Fitting a helical minibinder to the YwpF protein

How does a small helical protein hold on to a surface of beta strands where greasy side chains lie among acids and hydroxyl groups? Covering the greasy ones is favorable, but polar groups covered along with them lose their water and need new partners. That was the problem posed by this site on the YwpF protein of Caldibacillus debilis.

The target sequence, possibly one domain of the protein, was: MKTFKLADFQLIGEDGLTPVPFEDGLAINQENEENTWLIEIFLKKTDAERFRLANKDEIFRVQAIITKRENDPAYFSVKLVSYTEMDDFATVLFRGKLSGSRNYYAVSLLECLLNQNLQGEELLEAFKEGMKKKLAVRAPRSED

The starting design, a 64-residue minibinder, was: MSKKQKKFIELAEKIEKETKKDLRNLIERFEERGDLSALMVQRKLEYLGVEPKYIKKLVKIVEQ

Folding the sequences together gives this model.
Amino acid sequence: MKTFKLADFQLIGEDGLTPVPFEDGLAINQENEENTWLIEIFLKKTDAERFRLANKDEIFRVQAIITKRENDPAYFSVKLVSYTEMDDFATVLFRGKLSGSRNYYAVSLLECLLNQNLQGEELLEAFKEGMKKKLAVRAPRSED
Amino acid sequence: MSKKQKKFIELAEKIEKETKKDLRNLIERFEERGDLSALMVQRKLEYLGVEPKYIKKLVKIVEQ
Repeated sequence: MKTFKLADFQLIGEDGLTPVPFEDGLAINQENEENTWLIEIFLKKTDAERFRLANKDEIFRVQAIITKRENDPAYFSVKLVSYTEMDDFATVLFRGKLSGSRNYYAVSLLECLLNQNLQGEELLEAFKEGMKKKLAVRAPRSED
Repeated sequence: MSKKQKKFIELAEKIEKETKKDLRNLIERFEERGDLSALMVQRKLEYLGVEPKYIKKLVKIVEQ
């Protein structure tokens, strides 16, 4: 079992990446036969509302930065295992799999768009926009 | 279990006996997960009314 500090945690969805602010977080490689990971975040209740309302079987597609902010993203497909409140804070635990594919964002975006019943040119344009949003977040700006 | 897990659980069980504070939830979490957020452990122990000297010791193990 290997534990890593979580530097960033973002949800992949139809609008691209949605950052999830947190106070502290861990990514835990369980090193079991199933190759499962745990992700734990400790955050303000106001930032955890999405997870408080989550469905039991809901799958979260995650882009995370592990250890150092400058590291390449790691991608996870996880389910919520527990949500626990304490005063103004919450602890959220996820369990699932690390993806080895750099295409994970693109595939996750496409899946989200297909679930909206987009087809043809509407699907293509929405996909292009979602891919642009990812690039704009990472690209340095020289001018507007 | 890892050395870190054994240390945390042994100390937490001793503190539970001495203070009569219920630490079973933290012990079970640490046993299942192998590690926990240091900040979460600190806030949980403060909420339970555990004395600062014991909080420091448990958090130090988590931070190792």

All structures and outcomes here came from computational prediction, and none was measured in a laboratory. The starting design had no reliable placement on the target. Each mutant was made from the best design so far and compared with it.

The first mutant was Arg33→Ala, in the binder's second helix, and predicted binding improved. The binder now had a defined position, with Ala33 resting against the target's Leu93. A methyl group plausibly suited that hydrophobic spot better than a long, charged arginine. Ala33 was carried forward.

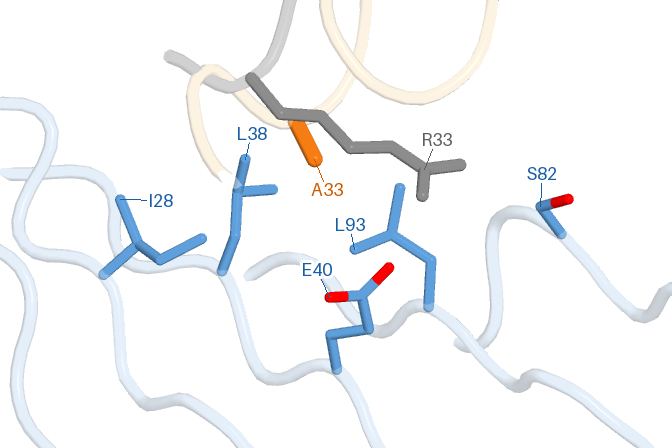
Arg33→Ala, with the old side chain in gray, the new one in orange, and target residues including Ile28, Leu38 and Leu93 in blue. Dashes in these pictures mark polar contacts in a single prediction; the text counts only contacts that most of the models share.

The next mutant, Met40→Thr in the third helix, was predicted to bind less strongly than the best design so far. Met40 had lain against the target's Phe42, and with threonine the binder could no longer be placed reliably. In this background, the interface may have depended on the flexible methionine reaching that aromatic ring. Methionine stayed.

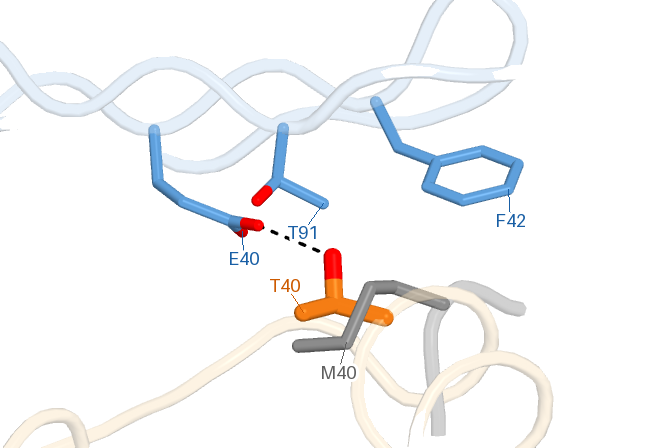
Met40→Thr, with the target's Glu40, Phe42 and Thr91.

After Asn25→Glu/Met40→Thr, the binder was expected to bind more loosely. Asn25, in the second helix, had made no lasting contact with the target, and a glutamate there did not make up for replacing the methionine that met the target's Phe42. The placement was again uncertain, and the pair was dropped.

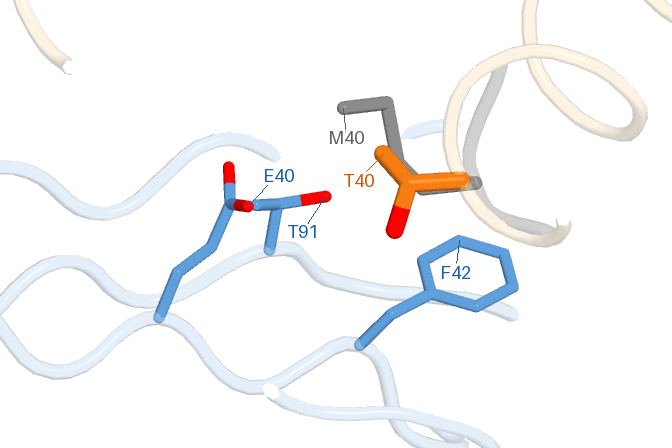
Met40→Thr in the mutant laid onto the earlier design's pose, with the target's Glu40, Phe42 and Thr91.

Predicted binding with Ala33→Thr/Asp35→Leu/Leu39→Gln worsened greatly. Asp35, in the loop between the second and third helices, had hydrogen bonded to the target's Thr3 and touched its Leu26, and a leucine side chain cannot form that bond. The other substitutions put polar groups where Ala33 had met the target's Leu93 and where Leu39, in the third helix, had met its Glu23, Asp24 and Phe42. Any of these could have cost the binder its defined position, and none was kept.

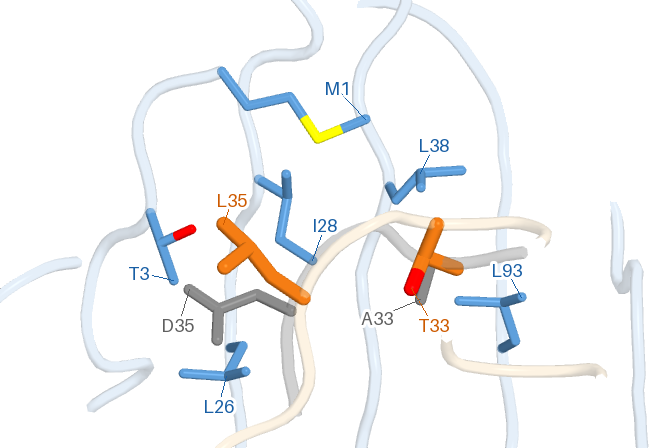
Asp35→Leu and Ala33→Thr, with target residues including Thr3, Leu26 and Leu93.

The Arg43→Glu mutant, altered in the third helix, was computed to bind far less strongly than the best design so far. Arg43 had leaned on the target's Phe42, and without it no dependable complex emerged. Glutamate is shorter, and it brought a negative charge toward a surface already rich in acids, so both lost packing and repulsion were reasonable explanations. Arginine was retained.

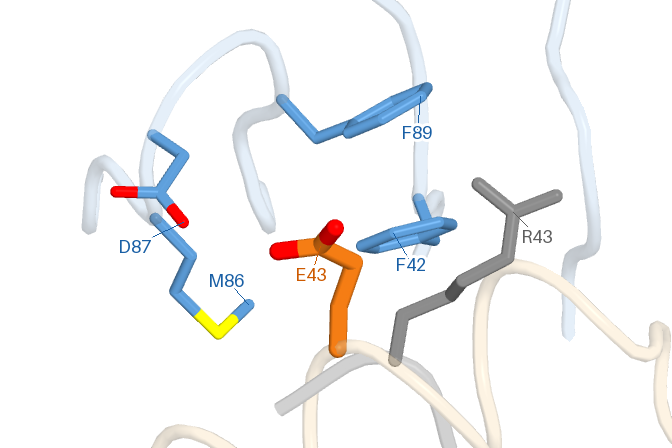
Arg43→Glu, with the target's Phe42, Met86, Asp87 and Phe89.

After Glu32→Lys/Ala33→Arg, the binder was predicted to bind much more loosely. Glu32 and Ala33, neighbors on the second helix, had both touched the target's Leu93, whereas the mutant had no settled position. Restoring the original arginine undid the earlier gain and may have been sufficient explanation, so little could be concluded about the lysine. Both were discarded.

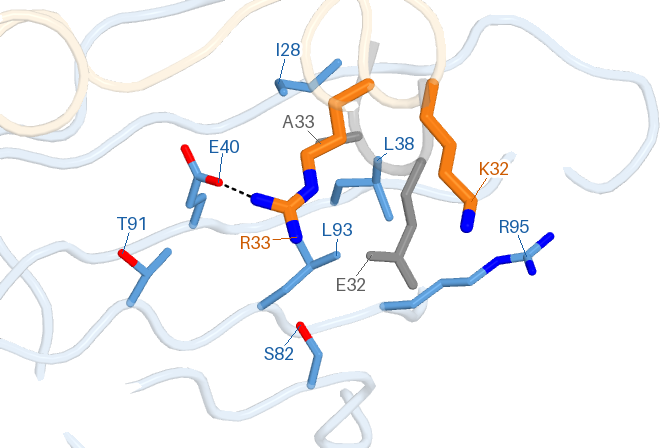
Ala33→Arg and Glu32→Lys, with target residues including Leu38, Leu93 and Arg95.

Modelled binding with Tyr47→Gly worsened. Farther along the third helix, Tyr47 had covered the target's Met86 and Asp87, while glycine only grazed Asp87. Removing the ring probably gave up useful contact surface, and glycine also tends to destabilize helices. The tyrosine stayed.

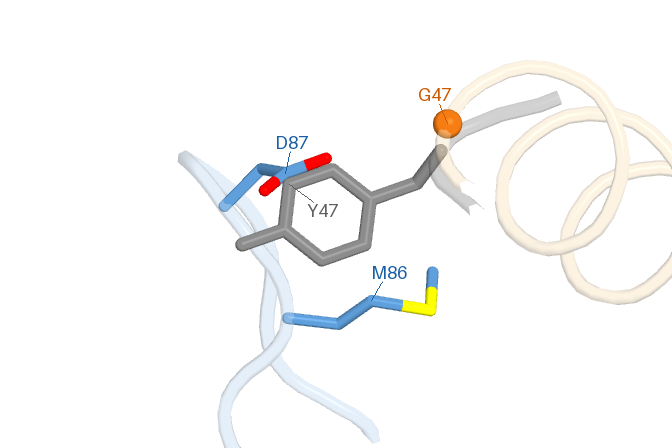
Tyr47→Gly, with the target's Met86 and Asp87.

The Glu32→Arg/Leu36→Ala/Arg43→Ala mutant was expected to bind far less strongly than the best design so far. Beforehand, Glu32 had met the target's Leu93, the loop residue Leu36 had brushed its Leu26 and Glu40, and Arg43 had lain against its Phe42. Afterward, no placement could be trusted. The result agreed with the earlier sensitivity of binder position 43, although the blame could not be divided among the substitutions. All were set aside.

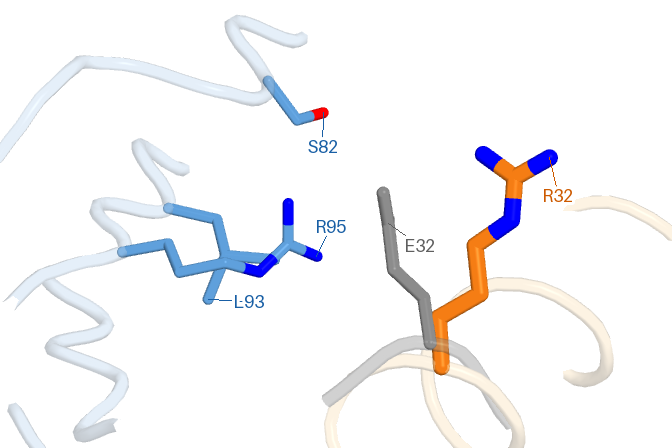
Glu32→Arg in the mutant laid onto the earlier design's pose, with the target's Ser82, Leu93 and Arg95.

After Leu39→Lys/Met40→Thr, the binder was predicted to bind more tightly. Lys39 preserved leucine's contacts with the target's Glu23, Asp24 and Phe42, adding a salt bridge to Glu23 and a backbone hydrogen bond to Asp24. Thr40 exchanged methionine's contact with Phe42 for hydrogen bonds to the target's Glu40 and Thr91. Elsewhere, the binder's Glu32 gained a backbone hydrogen bond to the target's Gln30 and a contact with its Val81. The binder's Leu36 settled against the target's Glu40, while its Ser37 lost a hydrogen bond to the target's Asp24.

The same threonine had been unfavorable beside Leu39, so its neighbor made the difference. Perhaps lysine, with a hydrocarbon stem for packing and a charged tip for the acids, held the helix where threonine could find its partners. Lys39 was never tried without Thr40 at this stage, and both were carried forward.

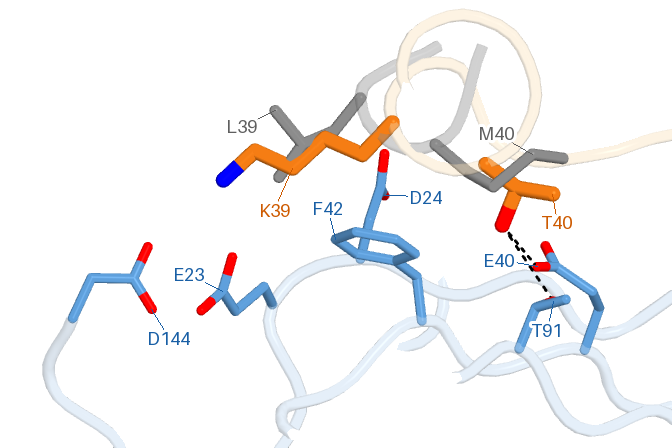
Leu39→Lys and Met40→Thr, with target residues including Glu23, Asp24, Glu40, Phe42 and Thr91.

Predicted binding with Asn25→Glu, now made alone, improved. Where asparagine had lacked a steady partner, Glu25 hydrogen bonded to the target's Thr84, and the binder's Lys44 also came against the target's Thr91. Glutamate's extra methylene probably brought an acceptor within reach of the threonine hydroxyl. A substitution once discarded as part of a pair thus proved useful in a new background, and it was kept.

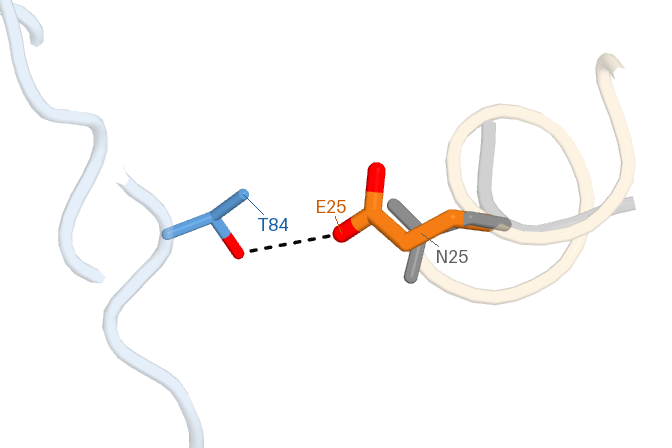
Asn25→Glu, with the target's Thr84.

The Glu32→Val/Thr40→Phe mutant was predicted to bind far less strongly than the best design so far. Glu32 had rested on the target's Val81 and Leu93, bonded through the backbone with Gln30 and formed a salt bridge with Arg95; valine only skimmed Gln30, Leu38 and Leu93. Phe40 touched the target's Phe42 and Thr91 but could not supply threonine's hydrogen bonds. The binder's Arg29 gained a hydrogen bond to Thr91, yet its Glu25 hydrogen bond, Leu36 contact and Lys39 salt bridge all disappeared. A bulky ring in one place and a short, branched side chain in another may have shifted the fit. Neither was kept.

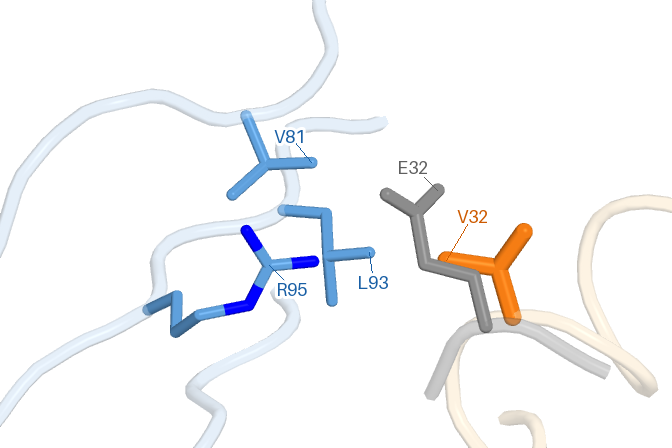
Glu32→Val, with the target's Val81, Leu93 and Arg95.

After Arg29→Gln/Ala33→Leu/Ala38→Leu, the binder was expected to hold on much more loosely. Arg29, in the second helix, had touched the target's Ser82, Ala33 had met its Leu93, and Ala38, in the third helix, had made a backbone hydrogen bond to its Asp24. The mutant found no convincing position. Leucines may have crowded places where alanines allowed a close approach, though losing the arginine could also have mattered. The design stayed as it was.

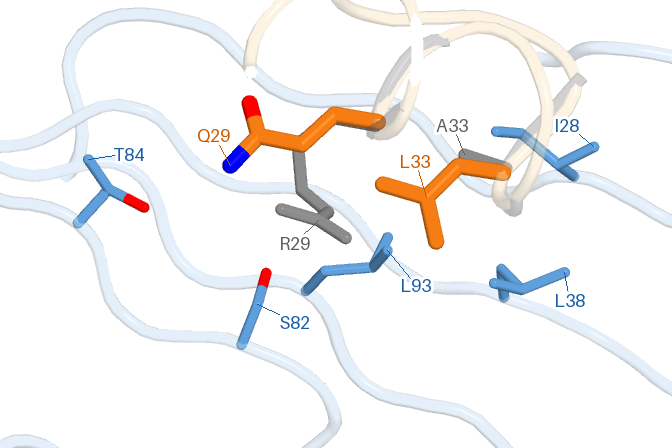
Ala33→Leu and Arg29→Gln in the mutant laid onto the earlier design's pose, with target residues including Ser82, Thr84 and Leu93.

Computed binding with Ala33→Lys/Thr40→Met/Lys44→Leu worsened sharply. The original residues had engaged the target's Leu93, Glu40, Thr91 and Met86, but the mutant was modelled on a different patch altogether. There Lys33 paired with the target's Glu111 while lying near the like charge of its Arg61, Met40 touched its Glu111 and Leu114, and Leu44 touched its Val107 and Leu110. These new contacts more likely reflected a lost fit at the original site than a useful alternative, and the mutant was dropped.

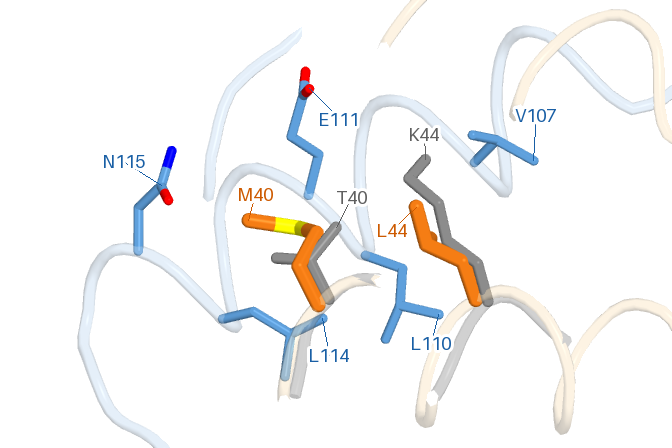
Thr40→Met and Lys44→Leu, with the old binder laid onto the new pose and target residues including Val107, Leu110, Glu111 and Leu114.

The Glu25→His mutant was modelled as binding far less strongly than the best design so far. The hydrogen bond to the target's Thr84 gave way to a glancing contact. Histidine can form hydrogen bonds, but its rigid ring perhaps could not match glutamate's geometry. That local change did not fully explain so large a drop. Glu25 remained.

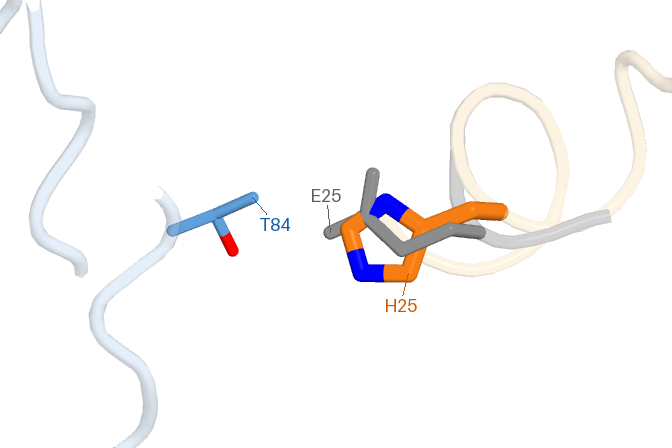
Glu25→His, with the target's Thr84.

After Glu13→Lys/Glu32→Leu/Lys44→Tyr, the binder was expected to bind more tightly. Position 13, in the first helix, had no persistent target contact before or after. Leu32 stayed against the target's Val81 and Leu93, a natural hydrophobic match, while giving up glutamate's bonds to Gln30 and Arg95. Tyr44, in the third helix, kept the contact with the target's Met86 but not with Thr91, and the binder's Arg29 gained hydrogen bonds to the target's Ser82 and Thr84. No single substitution could be credited, but the salt bridge to Arg95 was evidently dispensable here. All three were carried forward.

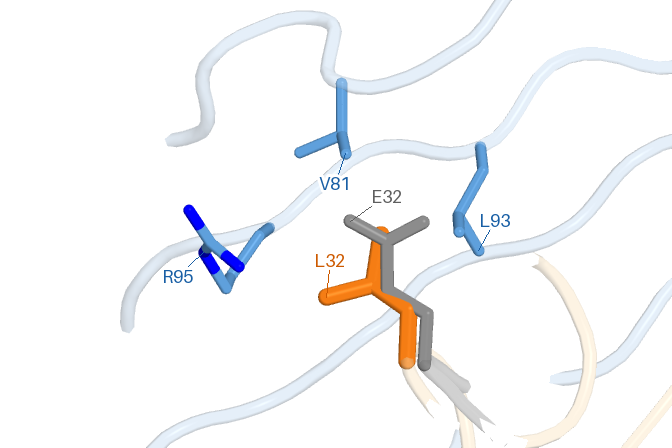
Glu32→Leu, with the target's Val81, Leu93 and Arg95.

Predicted binding with Glu46→Lys held about level. Neither side chain at this third-helix position engaged the target steadily, which probably explained why reversing a charge mattered so little here and so much at position 43. Glu46 was left in place.

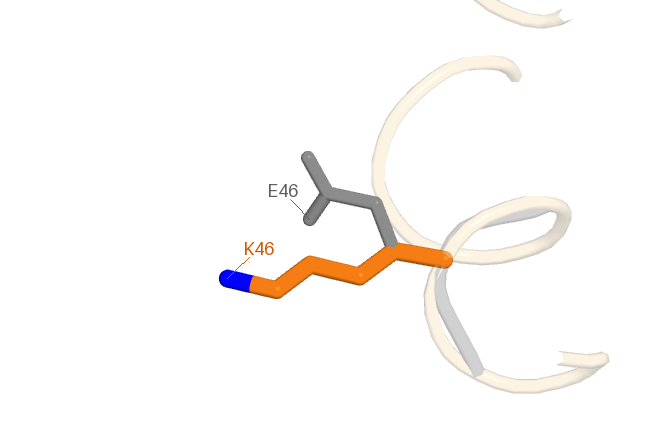
Glu46→Lys, with no target residue close enough to be drawn.

The best design overall therefore carried Glu13→Lys/Asn25→Glu/Glu32→Leu/Arg33→Ala/Leu39→Lys/Met40→Thr/Lys44→Tyr. It was predicted to bind far better than the starting design, through a confidently modelled interface.

Its sequence was: MSKKQKKFIELAKKIEKETKKDLRELIERFELAGDLSAKTVQRYLEYLGVEPKYIKKLVKIVEQ

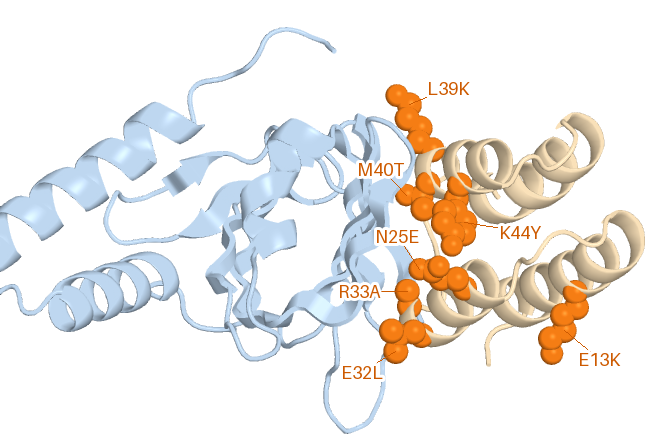
The whole final complex, with the target in pale blue, the binder in pale orange, and side chains that differ from the start as orange spheres.

What, then, did this target want? Along the binder's second helix, the predictions favored long polar side chains, Glu25 and Arg29, facing the hydroxyls of the target's Thr84 and Ser82. These were followed by Leu32 and a small Ala33 against the target's hydrophobic patch around Leu93. In the binder's loop, Asp35 and Ser37 supplied hydrogen bonds to the target's Thr3 and Glu40, with Leu36 adding contact. Along the third helix, the predictions favored Lys39 beside the target's Glu23 and Asp24, paired with Thr40 bonding to its Glu40 and Thr91. They also favored Arg43 against the target's Phe42 and Phe89, and the best design laid Tyr44 and Tyr47 over its Met86.

The predictions argued against histidine at binder position 25, arginine at 33, glutamate at 43, glycine at 47, and Thr40 without Lys39. Less certainly, because the substitutions came in groups, they disfavored other enlargements of Ala33 or Ala38, valine at 32, and hydrophobic replacements for Asp35 or for Thr40 once it was hydrogen bonded. Overall, they favored closely fitted side chains over the target's greasy patches and hydrogen-bond partners for the polar groups between them.